# Side-chain changes in a minibinder against a DUF3846 protein

A tyrosine on a helix, offering both an aromatic face and a hydrogen-bonding hydroxyl, marked this site on the DUF3846 domain-containing protein from Enterobacterales. All structures and binding effects below came from computation, not experiment.

Target: MAFLVKADRTTKEVFAEDFPANKGMEGEFDVQDLTNFVGGYLEMVTLRPPLNINGKEYCYMLCDEDGKRKEYPVNYIACEYLVDSHLVGSDFVVGDVVFLERHEIS

Starting binder, 75 residues: GLEFSSDWISKLDKILAGEKGVSIDAYEGGELVATAVLENDPELIKFSDSASKEDRREFFRRLGHAAAEAELARQ

Predicted starting complex, target first:
Amino acid sequence: MAFLVKADRTTKEVFAEDFPANKGMEGEFDVQDLTNFVGGYLEMVTLRPPLNINGKEYCYMLCDEDGKRKEYPVNYIACEYLVDSHLVGSDFVVGDVVFLERHEIS
Amino acid sequence: GLEFSSDWISKLDKILAGEKGVSIDAYEGGELVATAVLENDPELIKFSDSASKEDRREFFRRLGHAAAEAELARQ
Repeated sequence: MAFLVKADRTTKEVFAEDFPANKGMEGEFDVQDLTNFVGGYLEMVTLRPPLNINGKEYCYMLCDEDGKRKEYPVNYIACEYLVDSHLVGSDFVVGDVVFLERHEIS
Repeated sequence: GLEFSSDWISKLDKILAGEKGVSIDAYEGGELVATAVLENDPELIKFSDSASKEDRREFFRRLGHAAAEAELARQ
């Protein structure tokens, strides 16, 4: 199960099998569905350490590579999830993002 | 820790609602170290050169927590 965190402060649990581009119901998302969540060119951030949300371990965050150039709003909810990440000490997150478990992308 | 300007929670509500010309300032020891600005500006969050990593983390932690609480209250 992936965790979508939108810049409008809504969050949603999303399942790969609920989307038409899913290729085998293995809980792995297709890149087109991930692109649709984020709205642009995907940048994958590997989370070290992995992020634990509601008892699930998330290894990746996907965001729009060009989000700051596109002037997306700051995603304050995602920024708070990432406060102990090495990324937050030197950067901030804009636009919609999706957190993925290890098996949800290849 | 950081001292935010008075009424910063109300300002955050305005920023989250899309109002323009609103800023939240954060201070450490009377020195401005961070500003959140809601505009069509590619530098929406600005830190001064004197802002430590800890200041940046606390700034995001407090704003993110308040933003999450604001959304829960709206629902």

Initially, binder Leu44, Ile45, Phe60 and Leu63 covered a patch formed by target Val74, Tyr76, Cys79 and Phe92, while binder Glu71 paired with target Arg9. Each variant was built on the best design so far, the baseline, and compared with it.

## Asn40Lys, Arg56Ser and Leu63Val

Together, Asn40Lys, Arg56Ser and Leu63Val underperformed in silico. Binder Leu63 had rested against target Tyr76, which a shorter valine might not reach. The variant could not be placed reliably, so that remained a guess.

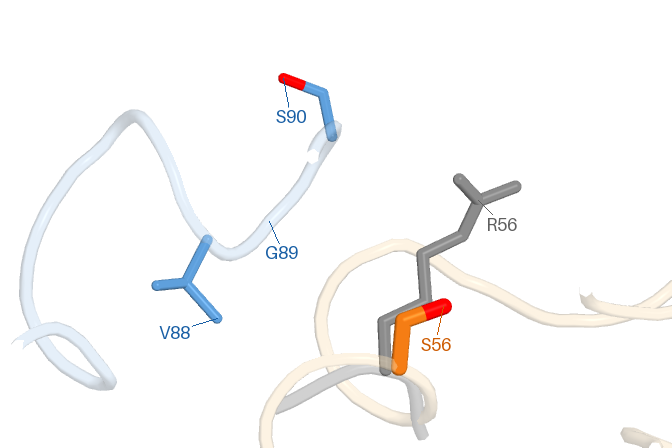
Arg56Ser overlaid on the baseline pose near target Val88 and Gly89, with the old side chain gray, the new one orange and target residues blue. Here and below, any dashes link polar atoms that lie close in one sampled model; the text follows the consensus of the predictions, so the two can differ.

## Gly64Lys and His65Lys

Gly64Lys with His65Lys was predicted to destabilize the complex. Binder Gly64 had grazed target Tyr76 and Ile77, while His65 had no lasting contact. Lysine at 64 may have crowded the target helix, though no dependable pose emerged.

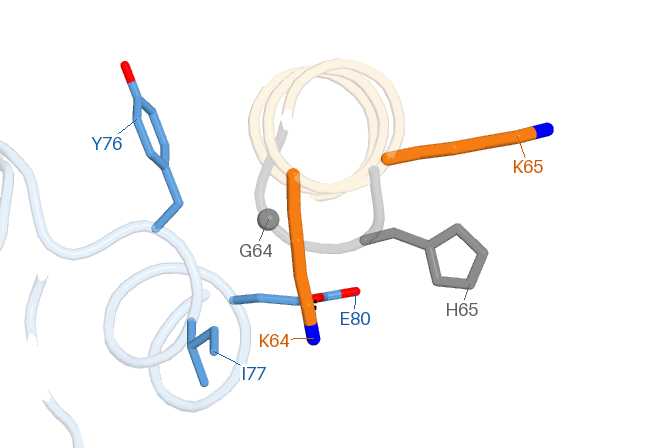
Gly64Lys and His65Lys beside target Tyr76, Ile77 and Glu80.

## Pro42Ala, Lys53Tyr and Phe60Tyr

Pro42Ala, Lys53Tyr and Phe60Tyr gave a predicted loss, with uncertain geometry. Binder Phe60 had leaned on target Cys79 and Phe92, where burying an added hydroxyl could be costly.

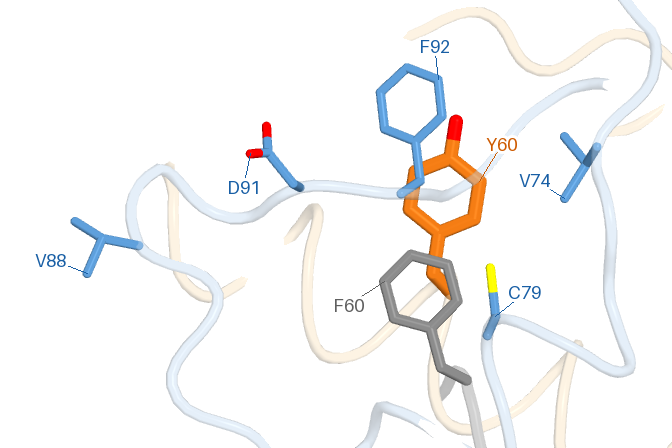
Phe60Tyr near target Cys79 and Phe92.

## Gly64Ile and Arg74Leu

Combining Gly64Ile and Arg74Leu underperformed in silico and left the pose unresolved. Removing binder Arg74 should have eased repulsion from target Arg9, but branched bulk in place of glycine may have outweighed that.

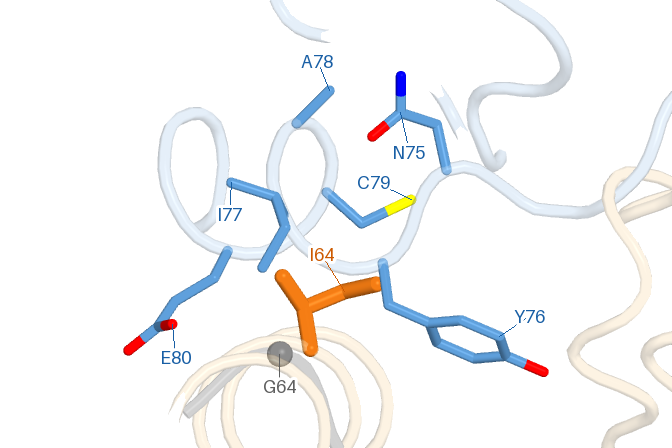
Gly64Ile overlaid on the baseline pose near target Tyr76, Ile77 and Glu80.

## Arg57Phe and Arg61Phe

A predicted loss followed Arg57Phe and Arg61Phe. The binder arginines had brushed target Val83 and Glu80, respectively. Losing positive charge beside an acidic surface was a plausible cause, with no trustworthy structure to confirm it.

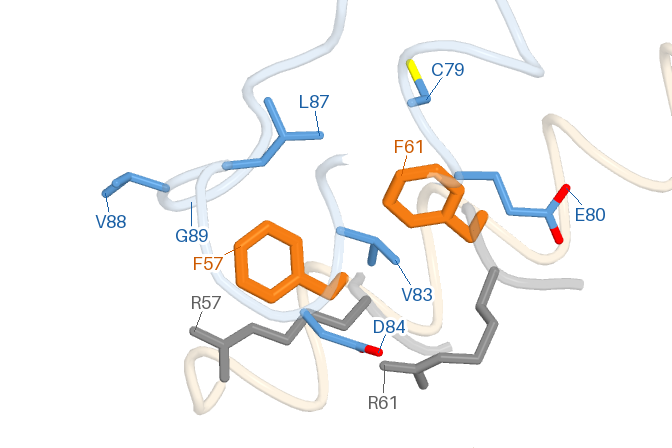
Arg57Phe and Arg61Phe near target Glu80, Val83 and Asp84.

## Leu44Glu and Leu63Asp

Leu44Glu plus Leu63Asp was predicted to destabilize the complex, and its placement was doubtful. The binder leucines had covered target Val74 and Tyr76, probably poor partners for carboxylates, which resist leaving water.

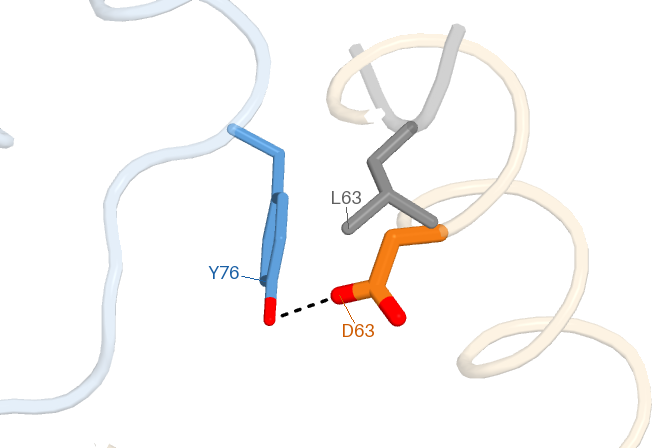
Leu63Asp beside target Tyr76.

## Pro42Tyr, Ile45Leu and Leu63Arg

The Pro42Tyr, Ile45Leu and Leu63Arg variant underperformed in silico, without a convincing pose. Binder Ile45 had contacted target Val74, Tyr76 and Phe92. Altering its branching while adding charge at binder position 63 may have spoiled that fit.

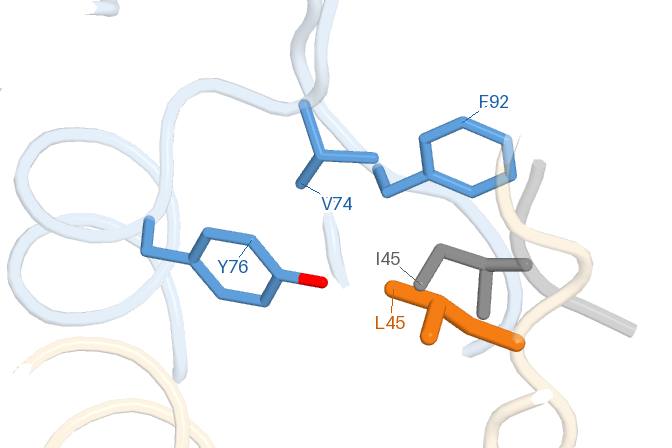
Ile45Leu among target Val74, Tyr76 and Phe92.

## Ile45Thr and Ala68Phe

Ile45Thr and Ala68Phe produced a predicted loss. Threonine offered the hydrophobic patch less nonpolar surface, and phenylalanine added bulk where binder Ala68 had skimmed target Ile77. With the arrangement uncertain, either could have been responsible.

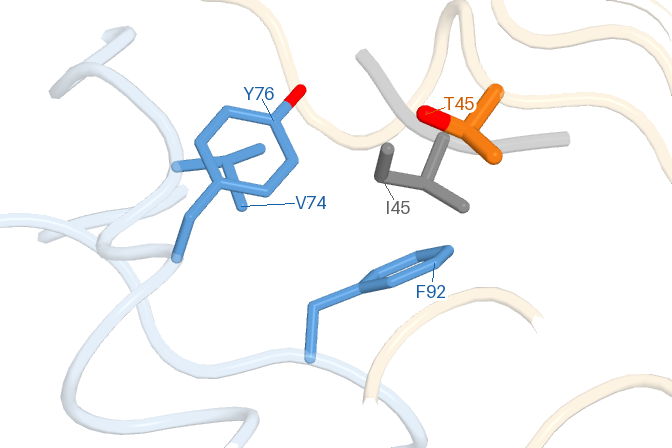
Ile45Thr among target Val74, Tyr76 and Phe92.

## Lys46Phe

Lys46Phe outperformed the start in silico and became the baseline. Neither side chain held a target contact, although binder Ala68 newly met target Arg9. Phenylalanine suits strands and may have helped the binder's fold, but the contacts offered no direct explanation.

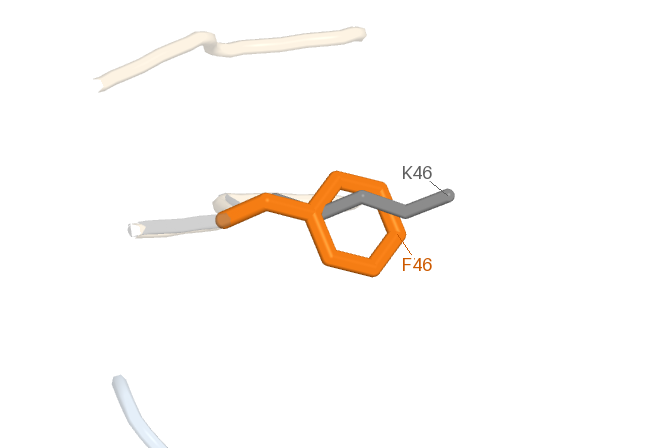
Lys46Phe, with the old binder overlaid on the new pose and no target residue close enough to draw.

## Ala67Ile and Glu71Asp

Ala67Ile with Glu71Asp was predicted to stabilize the complex, and both changes were kept. Binder Ile67 pressed against target Tyr76, which alanine had only grazed. That packing perhaps offset the losses at target Arg9: its salt bridge to binder position 71 and its contact with binder Ala68.

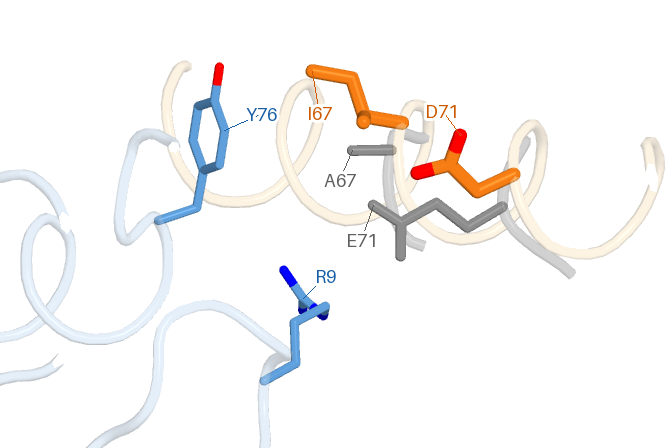
Ala67Ile and Glu71Asp near target Arg9 and Tyr76.

## Glu43Asn

Glu43Asn alone brought a predicted loss. This binder loop residue, now shorter and neutral, switched from target Phe92 to Val74. Binder Phe47 stopped packing against target Asp91, and new hydrogen bonds to target Gly89 and Ser90 apparently did not compensate.

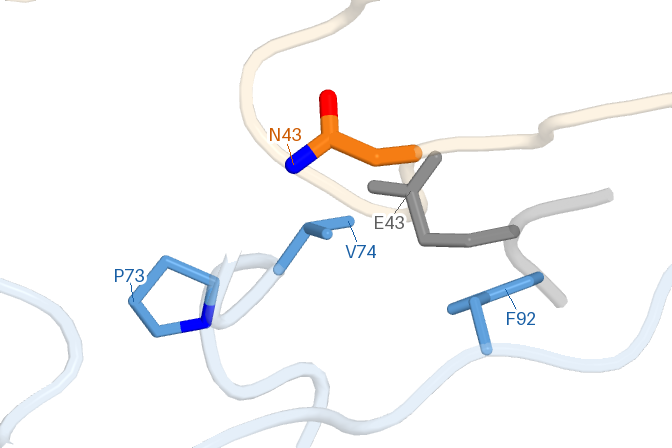
Glu43Asn near target Pro73, Val74 and Phe92.

## Leu38Arg, Ile67Ala and Ala70Ile

Leu38Arg, Ile67Ala and Ala70Ile delivered a large predicted gain, and all three entered the baseline. Binder Arg38 and Ile70 made no persistent target contact, while the restored Ala67 touched both target Arg9 and Tyr76.

Target Tyr76 also gained packing from binder Leu12 and a hydrogen bond from binder Glu43, as binder Phe60 left target Tyr76, Val83 and Phe92. This suggested a reseated interface, for which no single change could be credited.

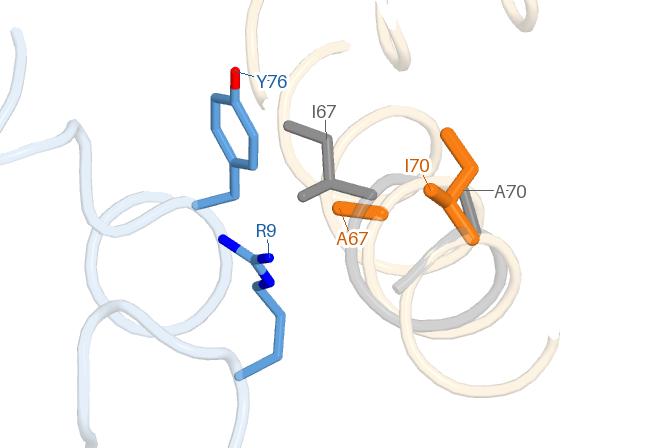
Ile67Ala and Ala70Ile with target Arg9 and Tyr76, the old binder overlaid on the new pose.

## Glu43Phe and Ala67Ile

Glu43Phe with Ala67Ile underperformed badly in silico, yielding no reliable pose. Phenylalanine could not replace glutamate's hydrogen bond to target Tyr76. Binder Ile67, though part of an earlier gain, might no longer have fitted.

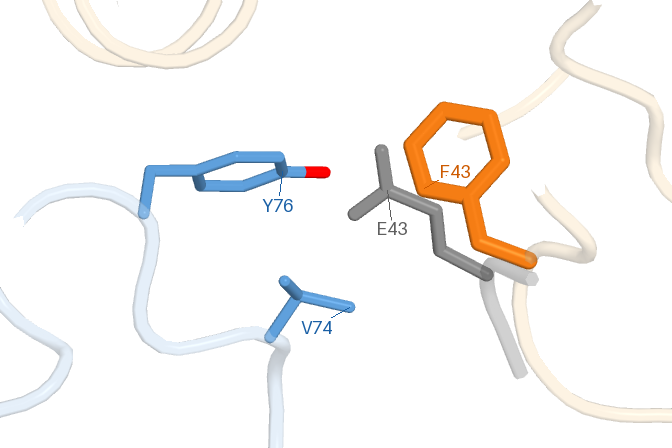
Glu43Phe beside target Val74 and Tyr76.

## Leu12Ile, Asp55Glu and Arg56Leu

A large predicted loss accompanied Leu12Ile, Asp55Glu and Arg56Leu. Binder Leu56 still touched target Val83 but lacked arginine's salt bridge to target Asp91, and position 55 stayed out of contact. Target Tyr76 lost packing from binder positions 12, 43 and 67, so both charge and shape may have mattered.

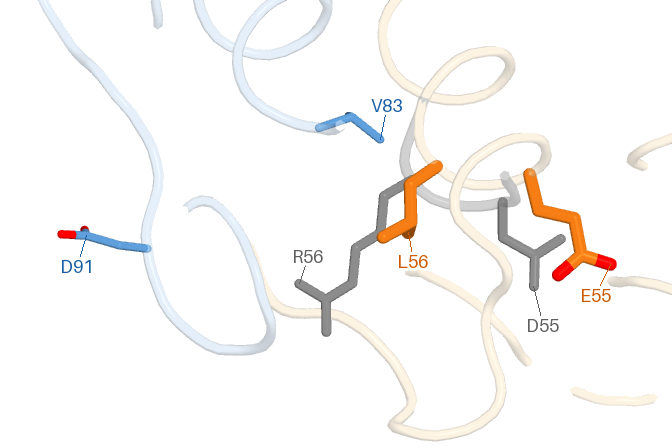
Arg56Leu and Asp55Glu with target Val83 and Asp91.

## Ile45Phe and Arg61Lys

Ile45Phe and Arg61Lys were predicted to destabilize the complex greatly. Binder Lys61 retained contact with target Glu80, and Phe45 reached target Tyr76 as well as Val74 and Phe92. However, binder Leu12, Pro42 and Glu43 each lost a contact, as though the larger ring had displaced them.

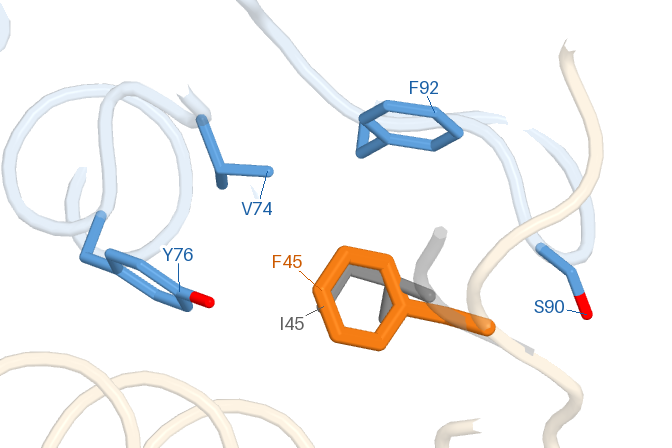
Ile45Phe among target Val74, Tyr76 and Phe92.

## Pro42Tyr and Lys53Val

Pro42Tyr plus Lys53Val underperformed in silico. Binder position 42 stayed against target Glu71, while position 53 moved from target Val83 to Asp84. Despite new hydrogen bonds elsewhere, binder Ile45 left target Val74 and binder Arg56 lost its salt bridge to target Asp91, possibly the costlier side of the trade.

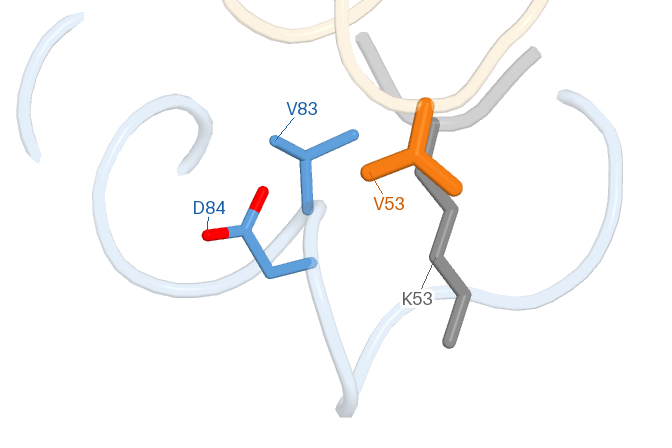
Lys53Val near target Val83 and Asp84.

## Glu43Ala and Gly64Phe

For Glu43Ala with Gly64Phe, the predicted loss was large and the pose indeterminate. Alanine removed the group that hydrogen-bonded to target Tyr76, while phenylalanine probably crowded the same helix.

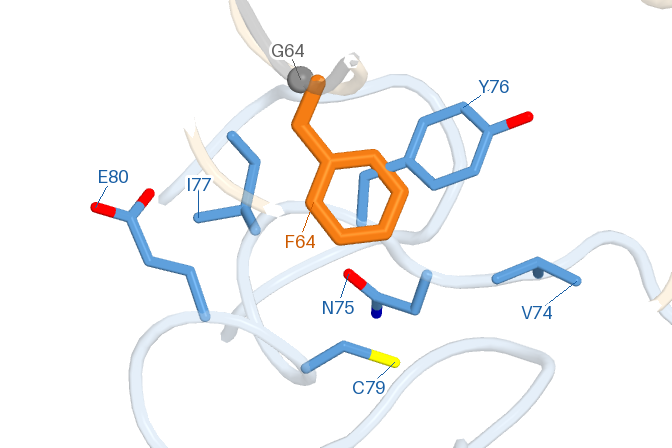
Gly64Phe overlaid on the baseline pose near target Tyr76, Ile77 and Glu80.

## Glu43Asp and Asp71Glu

Glu43Asp and Asp71Glu underperformed by a wide margin in silico. Binder Asp43 gave up target Val74 and Tyr76 and merely skimmed Phe92, while binder Glu71 lost the salt bridge that aspartate made to target Arg9 in this baseline. Charge was unchanged, which pointed to side-chain length.

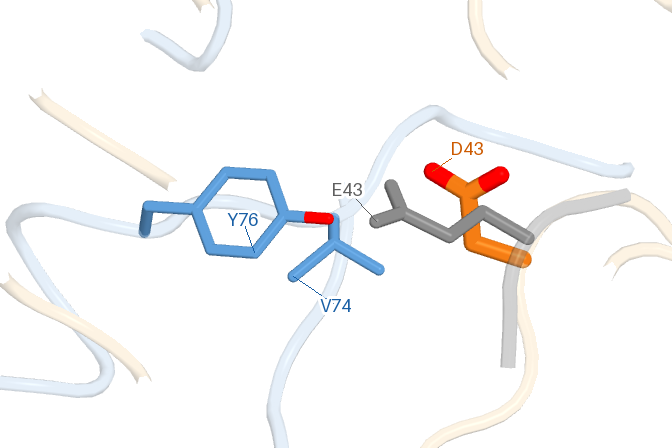
Glu43Asp with target Val74 and Tyr76.

## Asp71Glu

Asp71Glu by itself was predicted to destabilize the complex substantially. The binder residue traded its salt bridge with target Arg9 for a glancing contact with target Asp8. Glutamate had reached that arginine in the starting design, so the preference for aspartate probably depended on how this baseline sat.

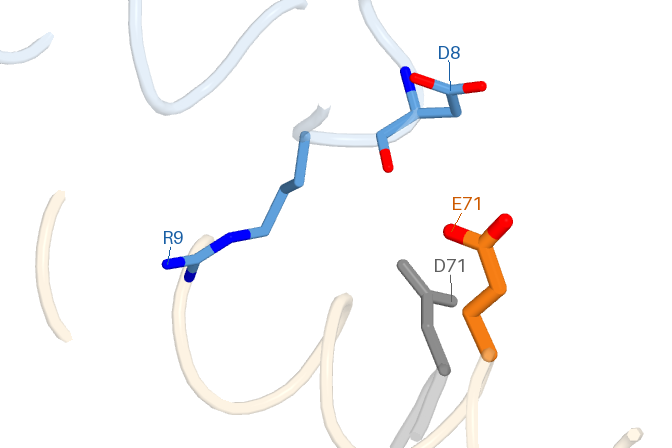
Asp71Glu near target Asp8 and Arg9.

## The overall design and the target's preferences

The best design carried Leu38Arg, Lys46Phe, Ala70Ile and Glu71Asp. It far outperformed the start in silico, with a confidently modelled interface.

Final sequence: GLEFSSDWISKLDKILAGEKGVSIDAYEGGELVATAVRENDPELIFFSDSASKEDRREFFRRLGHAAAEIDLARQ

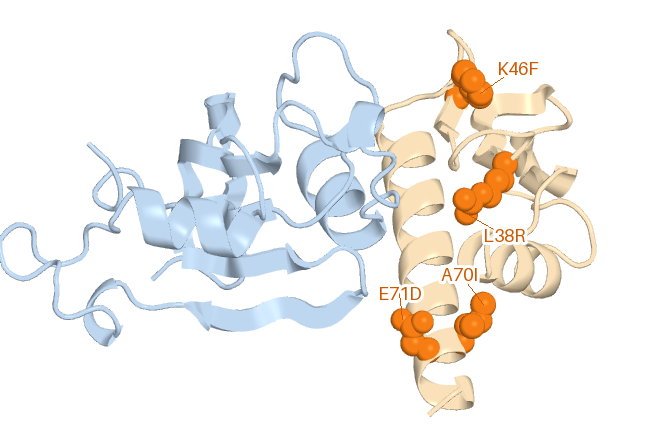
The final complex, with the target pale blue, the binder pale orange and side chains that differ from the start as orange spheres.

The predictions favored surrounding target Tyr76 with aliphatic binder residues (Leu12, Leu63 and Ala67) and a hydrogen-bonding glutamate at 43. Binder Ile45 covered target Val74 and Phe92, and binder Phe60 lay against target Cys79 and Glu80. Complementary charges flanked this core: binder Arg56 and Arg57 paired with target Asp91 and Asp84, respectively, and binder Asp71 with target Arg9.

They disfavored variants with bulk at binder Gly64, charge at Leu63, replacements for Ile45 or loss of the interface arginines, although these were tested only in combinations. The clearest warnings came from single changes: the predictions favored glutamate over asparagine at binder position 43 and, in the final setting, aspartate over the longer glutamate at 71.